Designing a helical minibinder for a MalT-like TPR protein

The surface covered by this binder was mostly helical, with a hydrophobic patch at one end, a mix of charged, polar and nonpolar side chains in the middle, and an exposed histidine and aspartate at the other end. It belongs to a MalT-like TPR region domain-containing protein from Methanomassiliicoccales.

Target sequence: MAETSIGLRSVKDAEECLGKLAGIGSRHALEVRSQILVLQKRYEEAATIAERAMEEVGGPLPAEIAAEAHASIGNLEKARELCDIAANETLRTLDGAWIDRIFCTRARIAFAEKDTAATMDNLEKAWQSAPEGRRPAYRHMIDAVSEGTDPGFQAL

Starting binder, 66 residues: SKSPREILEEELKKANKRYEEVQRRFEAARESGDDEKVKKLMKILLILQRIIHIIIRILFALDEAS

Predicted starting complex, target first:
């Protein structure tokens, strides 16, 4: 119950915030919309909107969102290409705020390909680069892969 | 009466507070070995993380536009 209630209220809050952002004509509206679409599990729409943001704005975040969306659809090769684009955008812009999410998505791809070594390598890099608030989740994923249990990549 | 920025800052404080509460429950569930609760709380943490990031990006966009 709490999970469902939190998810529904959070979507409404995010859509309300997006409405205010769109009203000011921000160049960031597309990336925000794509993140809301990911939250709603509308992955094909999220990928489309994120790819438009890549073309119109650039930077690592839209490419990373597109990678997450494609990985969720099962488009693993496309997701890998987008992770590489996001990593290159990180270097070009010197914006490292999203690098842990890139590593996590790479781990998700490797896990789907049954490559445990690559999964662990990428999860360690995600954990090392993560802000404090995201580290417990990455630690749990690392422990699960090590123990041969489900790391939970299918969770939101 | 409240500006969009003030609304979002209030929502961010609420989301951060909720995240901290859920994070404590997550750690306790891990310590006690309650795997089903760990799975449920992990999903909530990931949802809250994305919501917090969305709010932060909107606040950044509002600052950039001003």
């Amino acid at each position: 119950m709490a999970e469902t209630s939190i998810g529904l209220r959070s979507v409404k809050d995010a859509e309300e915030c997006l409405g205010k952002l769109a009203g000011i004509g921000s160049r960031h509206a597309l990336e925000v919309r794509s993140q809301i679409l990911v939250l709603q599990k509308r992955y094909e729409e999220a990928a489309t909107i994120a790819e438009r943001a890549m073309e119109e704005v650039g930077g690592p975040l839209p490419a990373e969102i597109a990678a997450e969306a494609h990985a969720s659809i099962g488009n693993l090769e496309k997701a890998r290409e987008l992770c590489d684009i996001a990593a290159n955008e990180t270097l070009r812009t010197l914006d490292g705020a999203w690098i842990d999410r890139i590593f996590c998505t790479r781990a998700r791809i490797a896990f789907a390909e049954k490559d445990t070594a690559a999964t662990m390598d990428n999860l360690e890099k995600a954990w090392q680069s993560a802000p404090e608030g995201r580290r417990p989740a990455y630690r749990h994923m690392i422990d699960a892969v090590s123990e041969g249990t489900d790391p939970g990549f299918q969770a939101l | 009466s409240k500006s969009p920025r003030e609304i979002l800052e209030e929502e961010l404080k609420k989301a951060n507070k909720r995240y901290e509460e859920v994070q404590r429950r997550f750690e306790a569930a891990r310590e006690s070995g309650d795997d089903e609760k760990v799975k449920k709380l992990m999903k909530i943490l990931l949802i809250l993380q994305r919501i917090i990031h969305i709010i932060i990006r909107i606040l950044f966009a509002l600052d950039e536009a001003s």

All structures and binding outcomes here were computed by a prediction model, not measured.

The binder had two helices, and the second made most of the contacts, running from the target's His140, past its Gln35, to the patch around its Leu21 and His28. Each variant added mutations to the current lead, the best binder design up to that point.

The first variant changed Ala15 to Val in the first helix, and Arg57 to Met and Ala61 to Met in the second. It was a poorer predicted binder. Met61 spread across the target's hydrophobic patch and Val15 grazed target Ser10, but Met57 could not keep arginine's salt bridge to target Glu31. The bridge from binder Glu64 to target Arg27 also went. These polar losses may have outweighed the added packing.

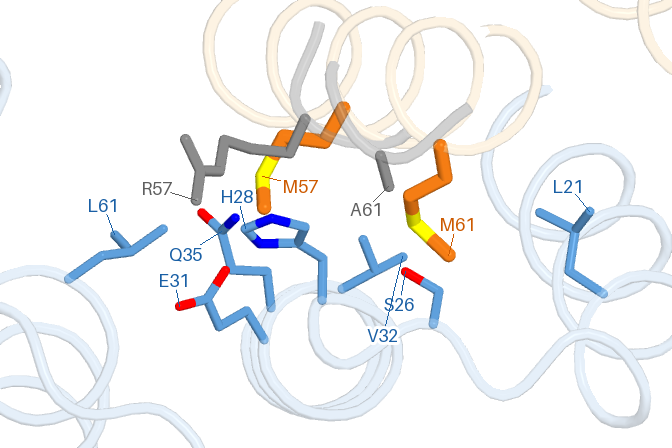
Arg57 to Met and Ala61 to Met near target Leu21, His28 and Glu31, with old side chains in gray, new ones in orange and target residues in blue. Here and below, any dashes link polar atoms that lie close in one sampled model; the text follows the consensus of the predictions, so the two can differ.

With Arg18 to Lys, Met42 to Gln and Gln49 to His, predicted affinity fell. Arg18 had been marginal, while Met42 had rested on target Ala137 and His140, and Gln49 had hydrogen-bonded to the backbone of target Gly133. The variant could not be placed reliably, so its contacts offered no explanation.

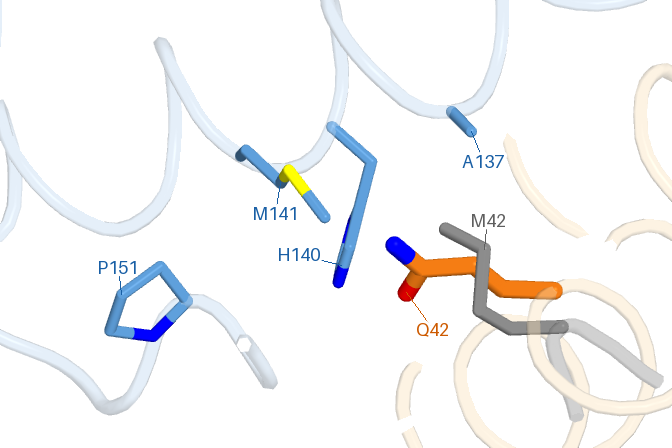
Met42 to Gln beside target Ala137, His140 and Met141.

Changing Ile51 to Arg and Glu64 to Ile, both in the second helix, made predicted binding much weaker. Ile51 had lain against target Ser10, and binder Glu64 had paired with target Arg27 and His28. The new binding geometry was uncertain, though crowding a charge into the interface and removing polar partners were both plausible costs.

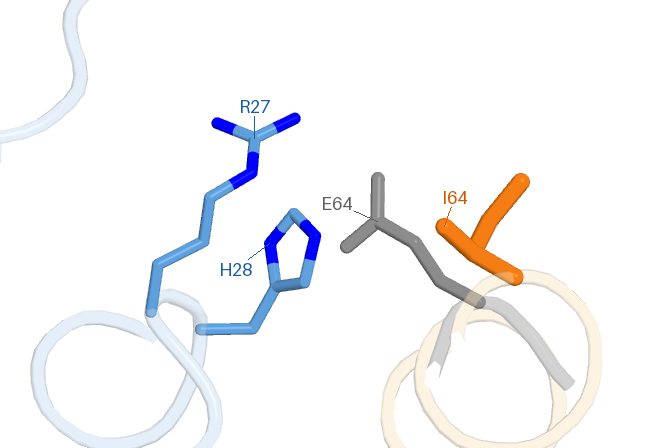
Glu64 to Ile near target Arg27 and His28, with the variant overlaid on the earlier pose.

Tyr19 to Leu, Ile47 to Trp and Ala61 to Phe left predicted binding about the same. Trp47 reached target Gly7 and Leu39, and Phe61 added contact with target Glu31 and Val32. Leu19, lacking tyrosine's hydroxyl, lost a hydrogen bond to the backbone of target Gly133. Gains and losses perhaps cancelled, and the starting design remained the current lead.

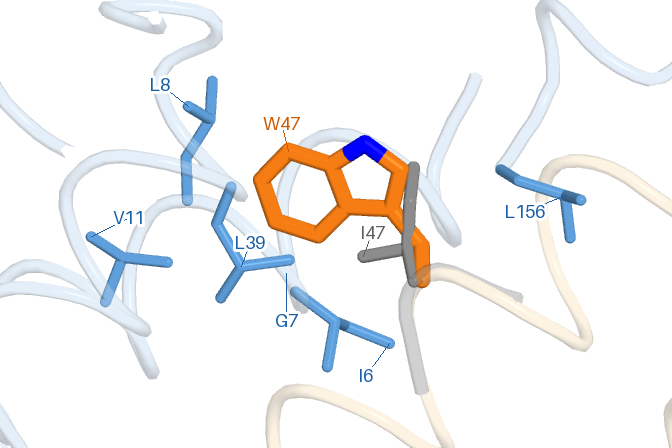
Ile47 to Trp beside target Gly7 and Leu39.

Lys39 to Asn, Leu46 to Phe and Ile58 to Leu, spread along the second helix, gave a better predicted binder. Asn39 hydrogen-bonded to target His140, where lysine had found no lasting partner. Leu46 had only skimmed the surface, whereas the larger Phe46 settled against target Ala137, Met141 and Leu156. Leu58 traded target Cys17 for Leu18 within the hydrophobic patch. Any of these could have helped, and all three were carried into the current lead.

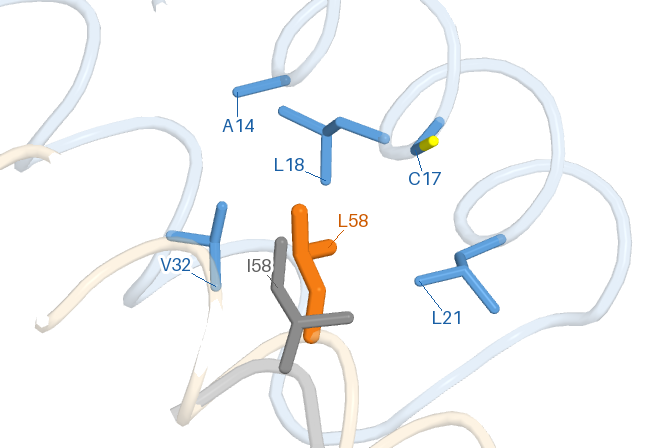
Ile58 to Leu among target Cys17, Leu18, Leu21 and Val32.

Arg30 to His and Glu64 to Asp were together predicted to diminish binding. Arg30, on the first helix, had formed a salt bridge with target Asp143, and binder Glu64 had hydrogen-bonded to target His28. Each replacement only brushed the old partner, suggesting that the shorter side chains lacked the reach.

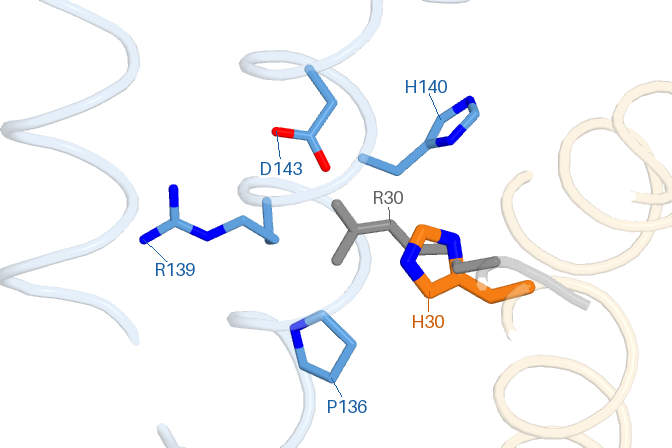
Arg30 to His near target Arg139, His140 and Asp143.

A variant with Phe26 to Tyr, Asn39 to Thr and Leu62 to Met was a far poorer predicted binder. Phe26 had covered target Pro136, Ala137 and His140, and tyrosine exchanged that packing for a hydrogen bond to the Pro136 backbone. Thr39 lost the hydrogen bond to target His140. Met62 touched target Leu21 as leucine had, so the damage probably arose at the other two positions.

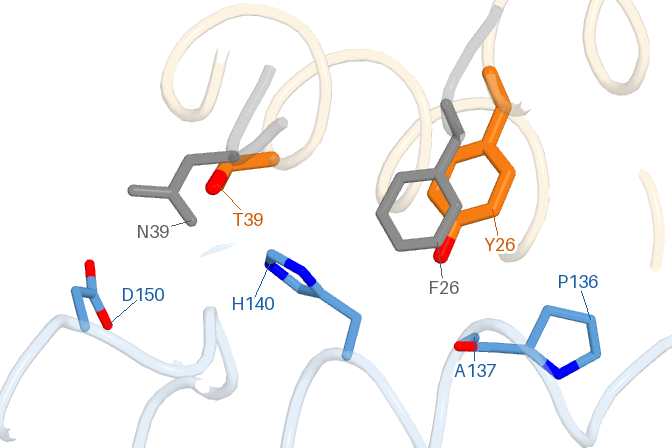
Phe26 to Tyr and Asn39 to Thr around target Pro136, Ala137, His140 and Asp150.

Ala61 to Met was then made alone, and predicted affinity rose. In the current lead, alanine had touched only target His28. The long, flexible methionine also reached target Leu21, Ile24, Ser26 and Ala29, apparently filling space that alanine left open. Met61 was kept. Its effect here suggested that its companions had been the trouble in the first variant, although the surrounding sequence had since changed.

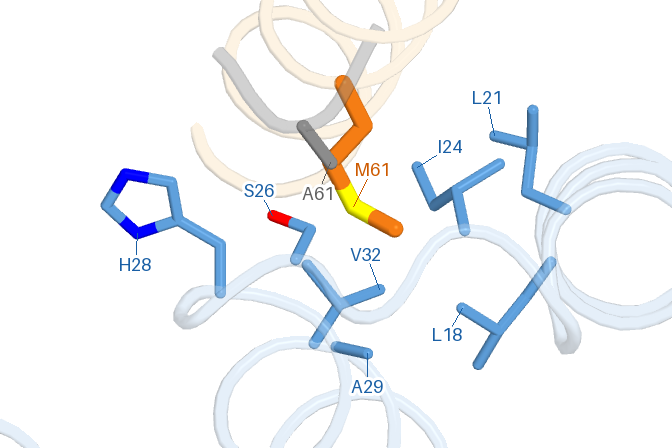
Ala61 to Met among target Leu21, Ile24, Ser26, His28 and Ala29.

Changing Phe46 to Leu, the starting residue, made predicted binding much weaker. Leucine still met target Ala137 and Leu156 but no longer reached Met141, and several contacts from the binder's first helix disappeared. This single mutation showed that Phe46 mattered in its own right, probably because its ring filled this nonpolar site more completely.

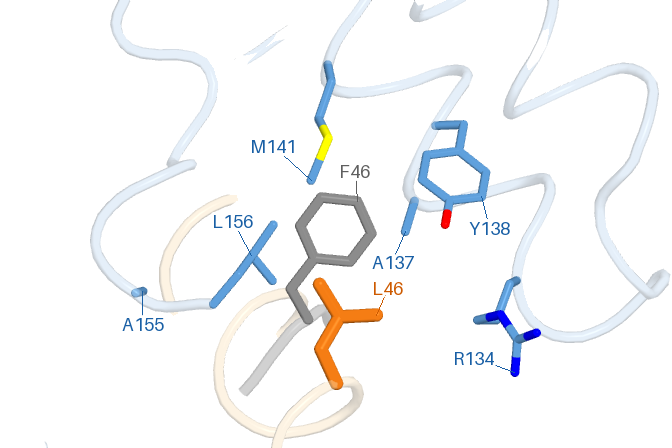
Phe46 to Leu beside target Ala137, Met141 and Leu156.

Ile44 to His, Ile51 to Gln and His53 to Trp produced a poorer predicted binder. His44 lost isoleucine's contact with target Glu3. Gln51 gained a hydrogen bond to target Ser10 but left Gly7, and Trp53 stayed against target Trp98 without histidine's hydrogen bond to target Gln35. With contacts also changing elsewhere, no one mutation could be blamed.

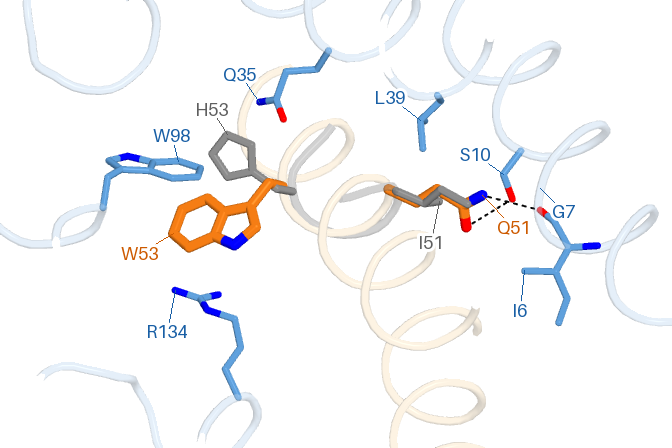
His53 to Trp and Ile51 to Gln near target Gly7, Ser10, Gln35 and Trp98.

His53 to Asn and Arg57 to Gln, one helical turn apart, were predicted to boost binding. Gln57 replaced the salt bridge to target Glu31 with hydrogen bonds to target His28, Glu31 and Gln35. An amide can both donate and accept hydrogen bonds, which may suit this polar cluster in a way the earlier methionine could not. Asn53 gave up the bond to target Gln35 but stayed on Trp98, and binder Phe46 gained contact with target Arg101 and Tyr138. The pair joined the current lead, sharing the credit.

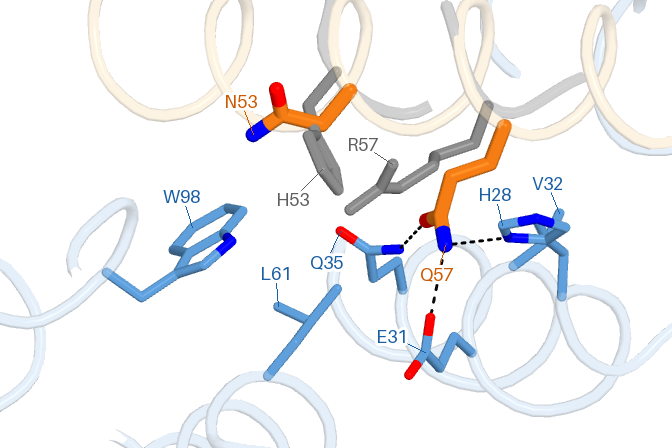
Arg57 to Gln and His53 to Asn near target His28, Glu31, Gln35 and Trp98.

After Arg30 to Met, Arg50 to Gln and Glu64 to Lys, predicted affinity fell sharply. Arg50, midway along the second helix, had formed salt bridges with the target's Glu64 and Glu68, which neutral glutamine could not replace. Met30 lost the bridge to target Asp143, and Lys64 lost a hydrogen bond to target Ser26. The whole binder shifted, possibly because these polar links had held it in register.

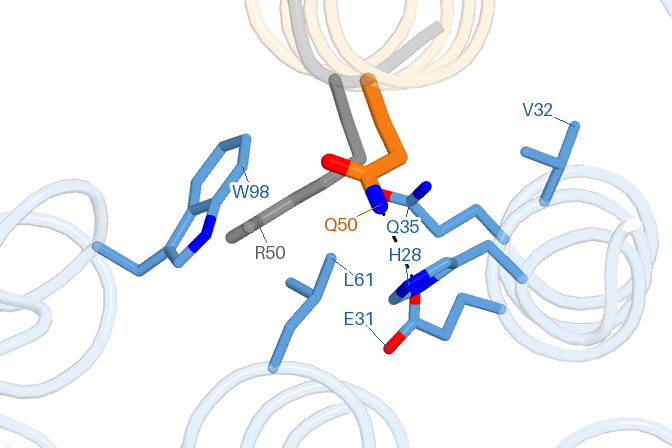
Arg50 to Gln near target Glu31, Leu61 and Trp98, with the old binder overlaid on the new pose.

Gln49 to Phe alone yielded a much poorer predicted binder. Glutamine had hydrogen-bonded to target Arg101 while leaning on Arg134. The ring lay against target Trp98 and Arg134 but could not make that bond, and binder Gln23 lost its link to the backbone of target Gly133. Extra nonpolar contact seemed a poor exchange here.

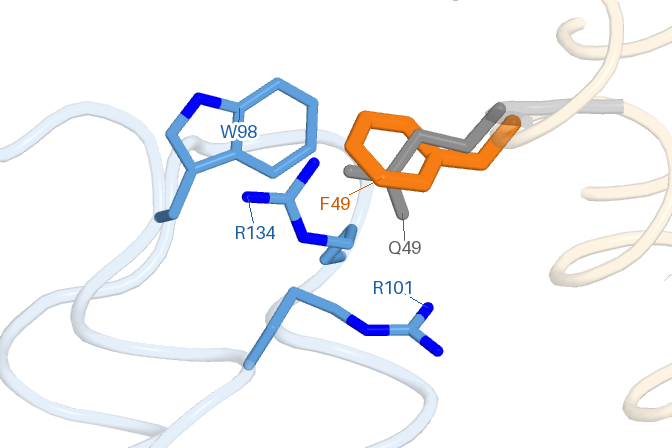
Gln49 to Phe among target Trp98, Arg101 and Arg134.

Phe60 to Ile, near the binder's C-terminus, was predicted to diminish binding greatly. Phenylalanine had rested on target His28, and a flat ring may fit against histidine better than a branched side chain does. That remained a guess, because the model found no dependable placement for the variant.

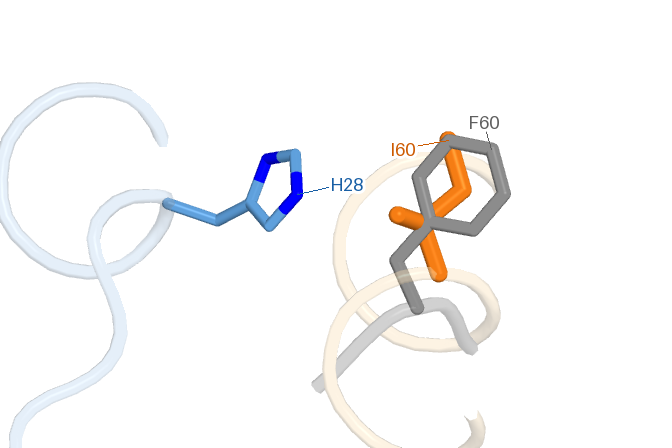
Phe60 to Ile beside target His28, with the variant superimposed on the earlier pose.

With Glu27 to Asp, Arg50 to Lys and Glu64 to Gln, predicted binding was far weaker. Position 27 stayed at the fringe of the interface, and Gln64 kept the hydrogen bond to target Ser26. Lys50, however, lost the salt bridges to target Glu64 and Glu68 and the bond to target Gln35, while remaining near the target's positive Arg101. It was the likeliest cause, which suggested that charge alone could not replace arginine's broad guanidinium group.

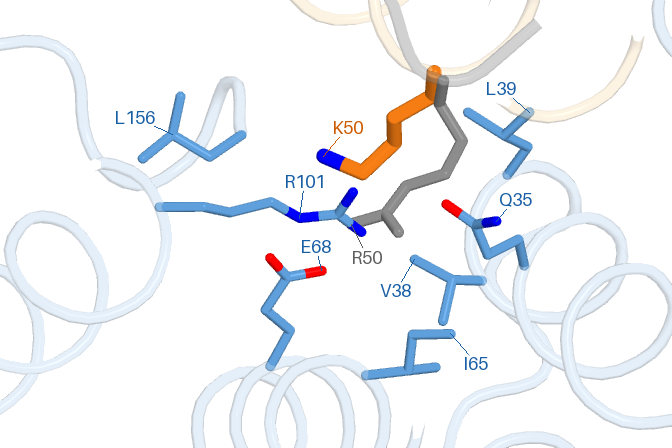
Arg50 to Lys near target Gln35, Leu39, Glu68 and Arg101.

Gln49 to Asp made predicted affinity fall. Aspartate formed salt bridges with target Arg101 and Arg134, the residues glutamine had contacted, but binder Phe46 lost its packing against target Arg101 and Tyr138. The new bridges may not have repaid that loss and the cost of stripping water from a charged group.

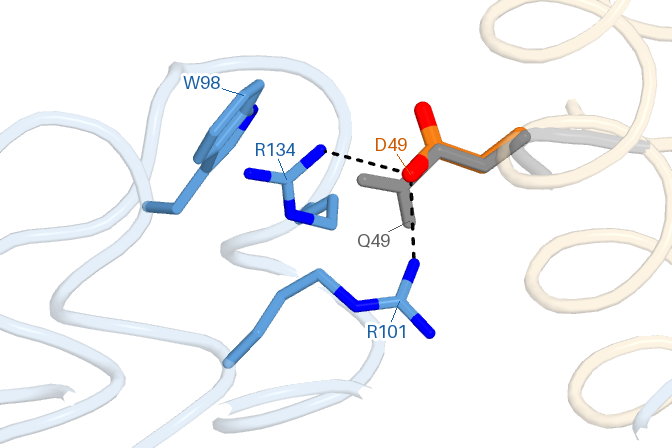
Gln49 to Asp among target Trp98, Arg101 and Arg134.

Arg50 to His gave a far poorer predicted binder. Histidine kept a hydrogen bond to target Gln35 but, being shorter and mostly uncharged, made no salt bridges with target Glu64 and Glu68. The binder moved, and its Arg30 parted from target Asp143, supporting the idea that Arg50 anchored the pose.

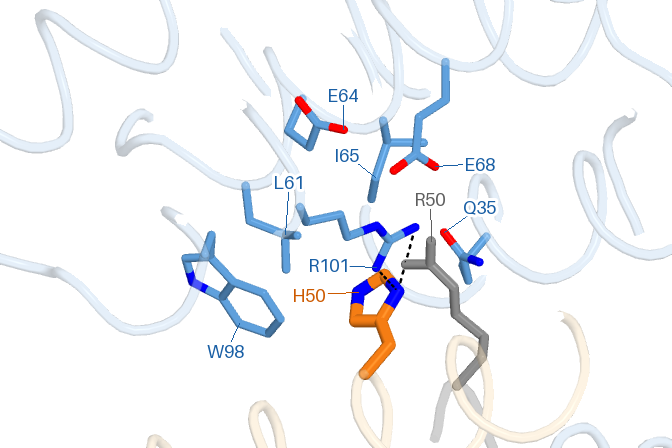
Arg50 to His near target Gln35, Leu61, Glu64 and Glu68.

The best design overall carried Lys39 to Asn, Leu46 to Phe, His53 to Asn, Arg57 to Gln, Ile58 to Leu and Ala61 to Met. It was a far better predicted binder than the start, and its interface was modelled with confidence.

Final sequence: SKSPREILEEELKKANKRYEEVQRRFEAARESGDDEKVNKLMKILFILQRIINIIIQLLFMLDEAS

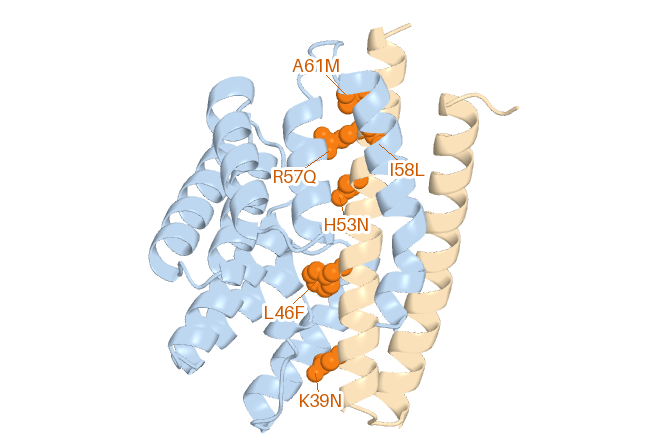
The final complex, with the target in pale blue, the binder in pale orange and side chains that differ from the start as orange spheres.

At the centre of this interface, the predictions favored arginine at binder position 50, facing the target's Glu64 and Glu68, and neutral, polar glutamine at 49, beside the target's Arg101. For packing, they favored phenylalanine at 46 near target Tyr138 and Leu156, phenylalanine at 60 against target His28, and methionine at 61 in the patch around target Leu21. Each of these preferences was supported by a single mutation.

Less certainly, because the mutations came in groups, they favored hydrogen-bonding amides at binder positions 39 and 57, asparagine at 53, leucine at 58, and phenylalanine at 26 and arginine at 30 near the target's Pro136 and Asp143. The changes to avoid were replacing Arg50, even with lysine, shrinking the rings at 46 and 60, and putting a ring or a negative charge at 49. An added contact, even a salt bridge, was no guarantee of stronger predicted binding when it came at the expense of an existing one.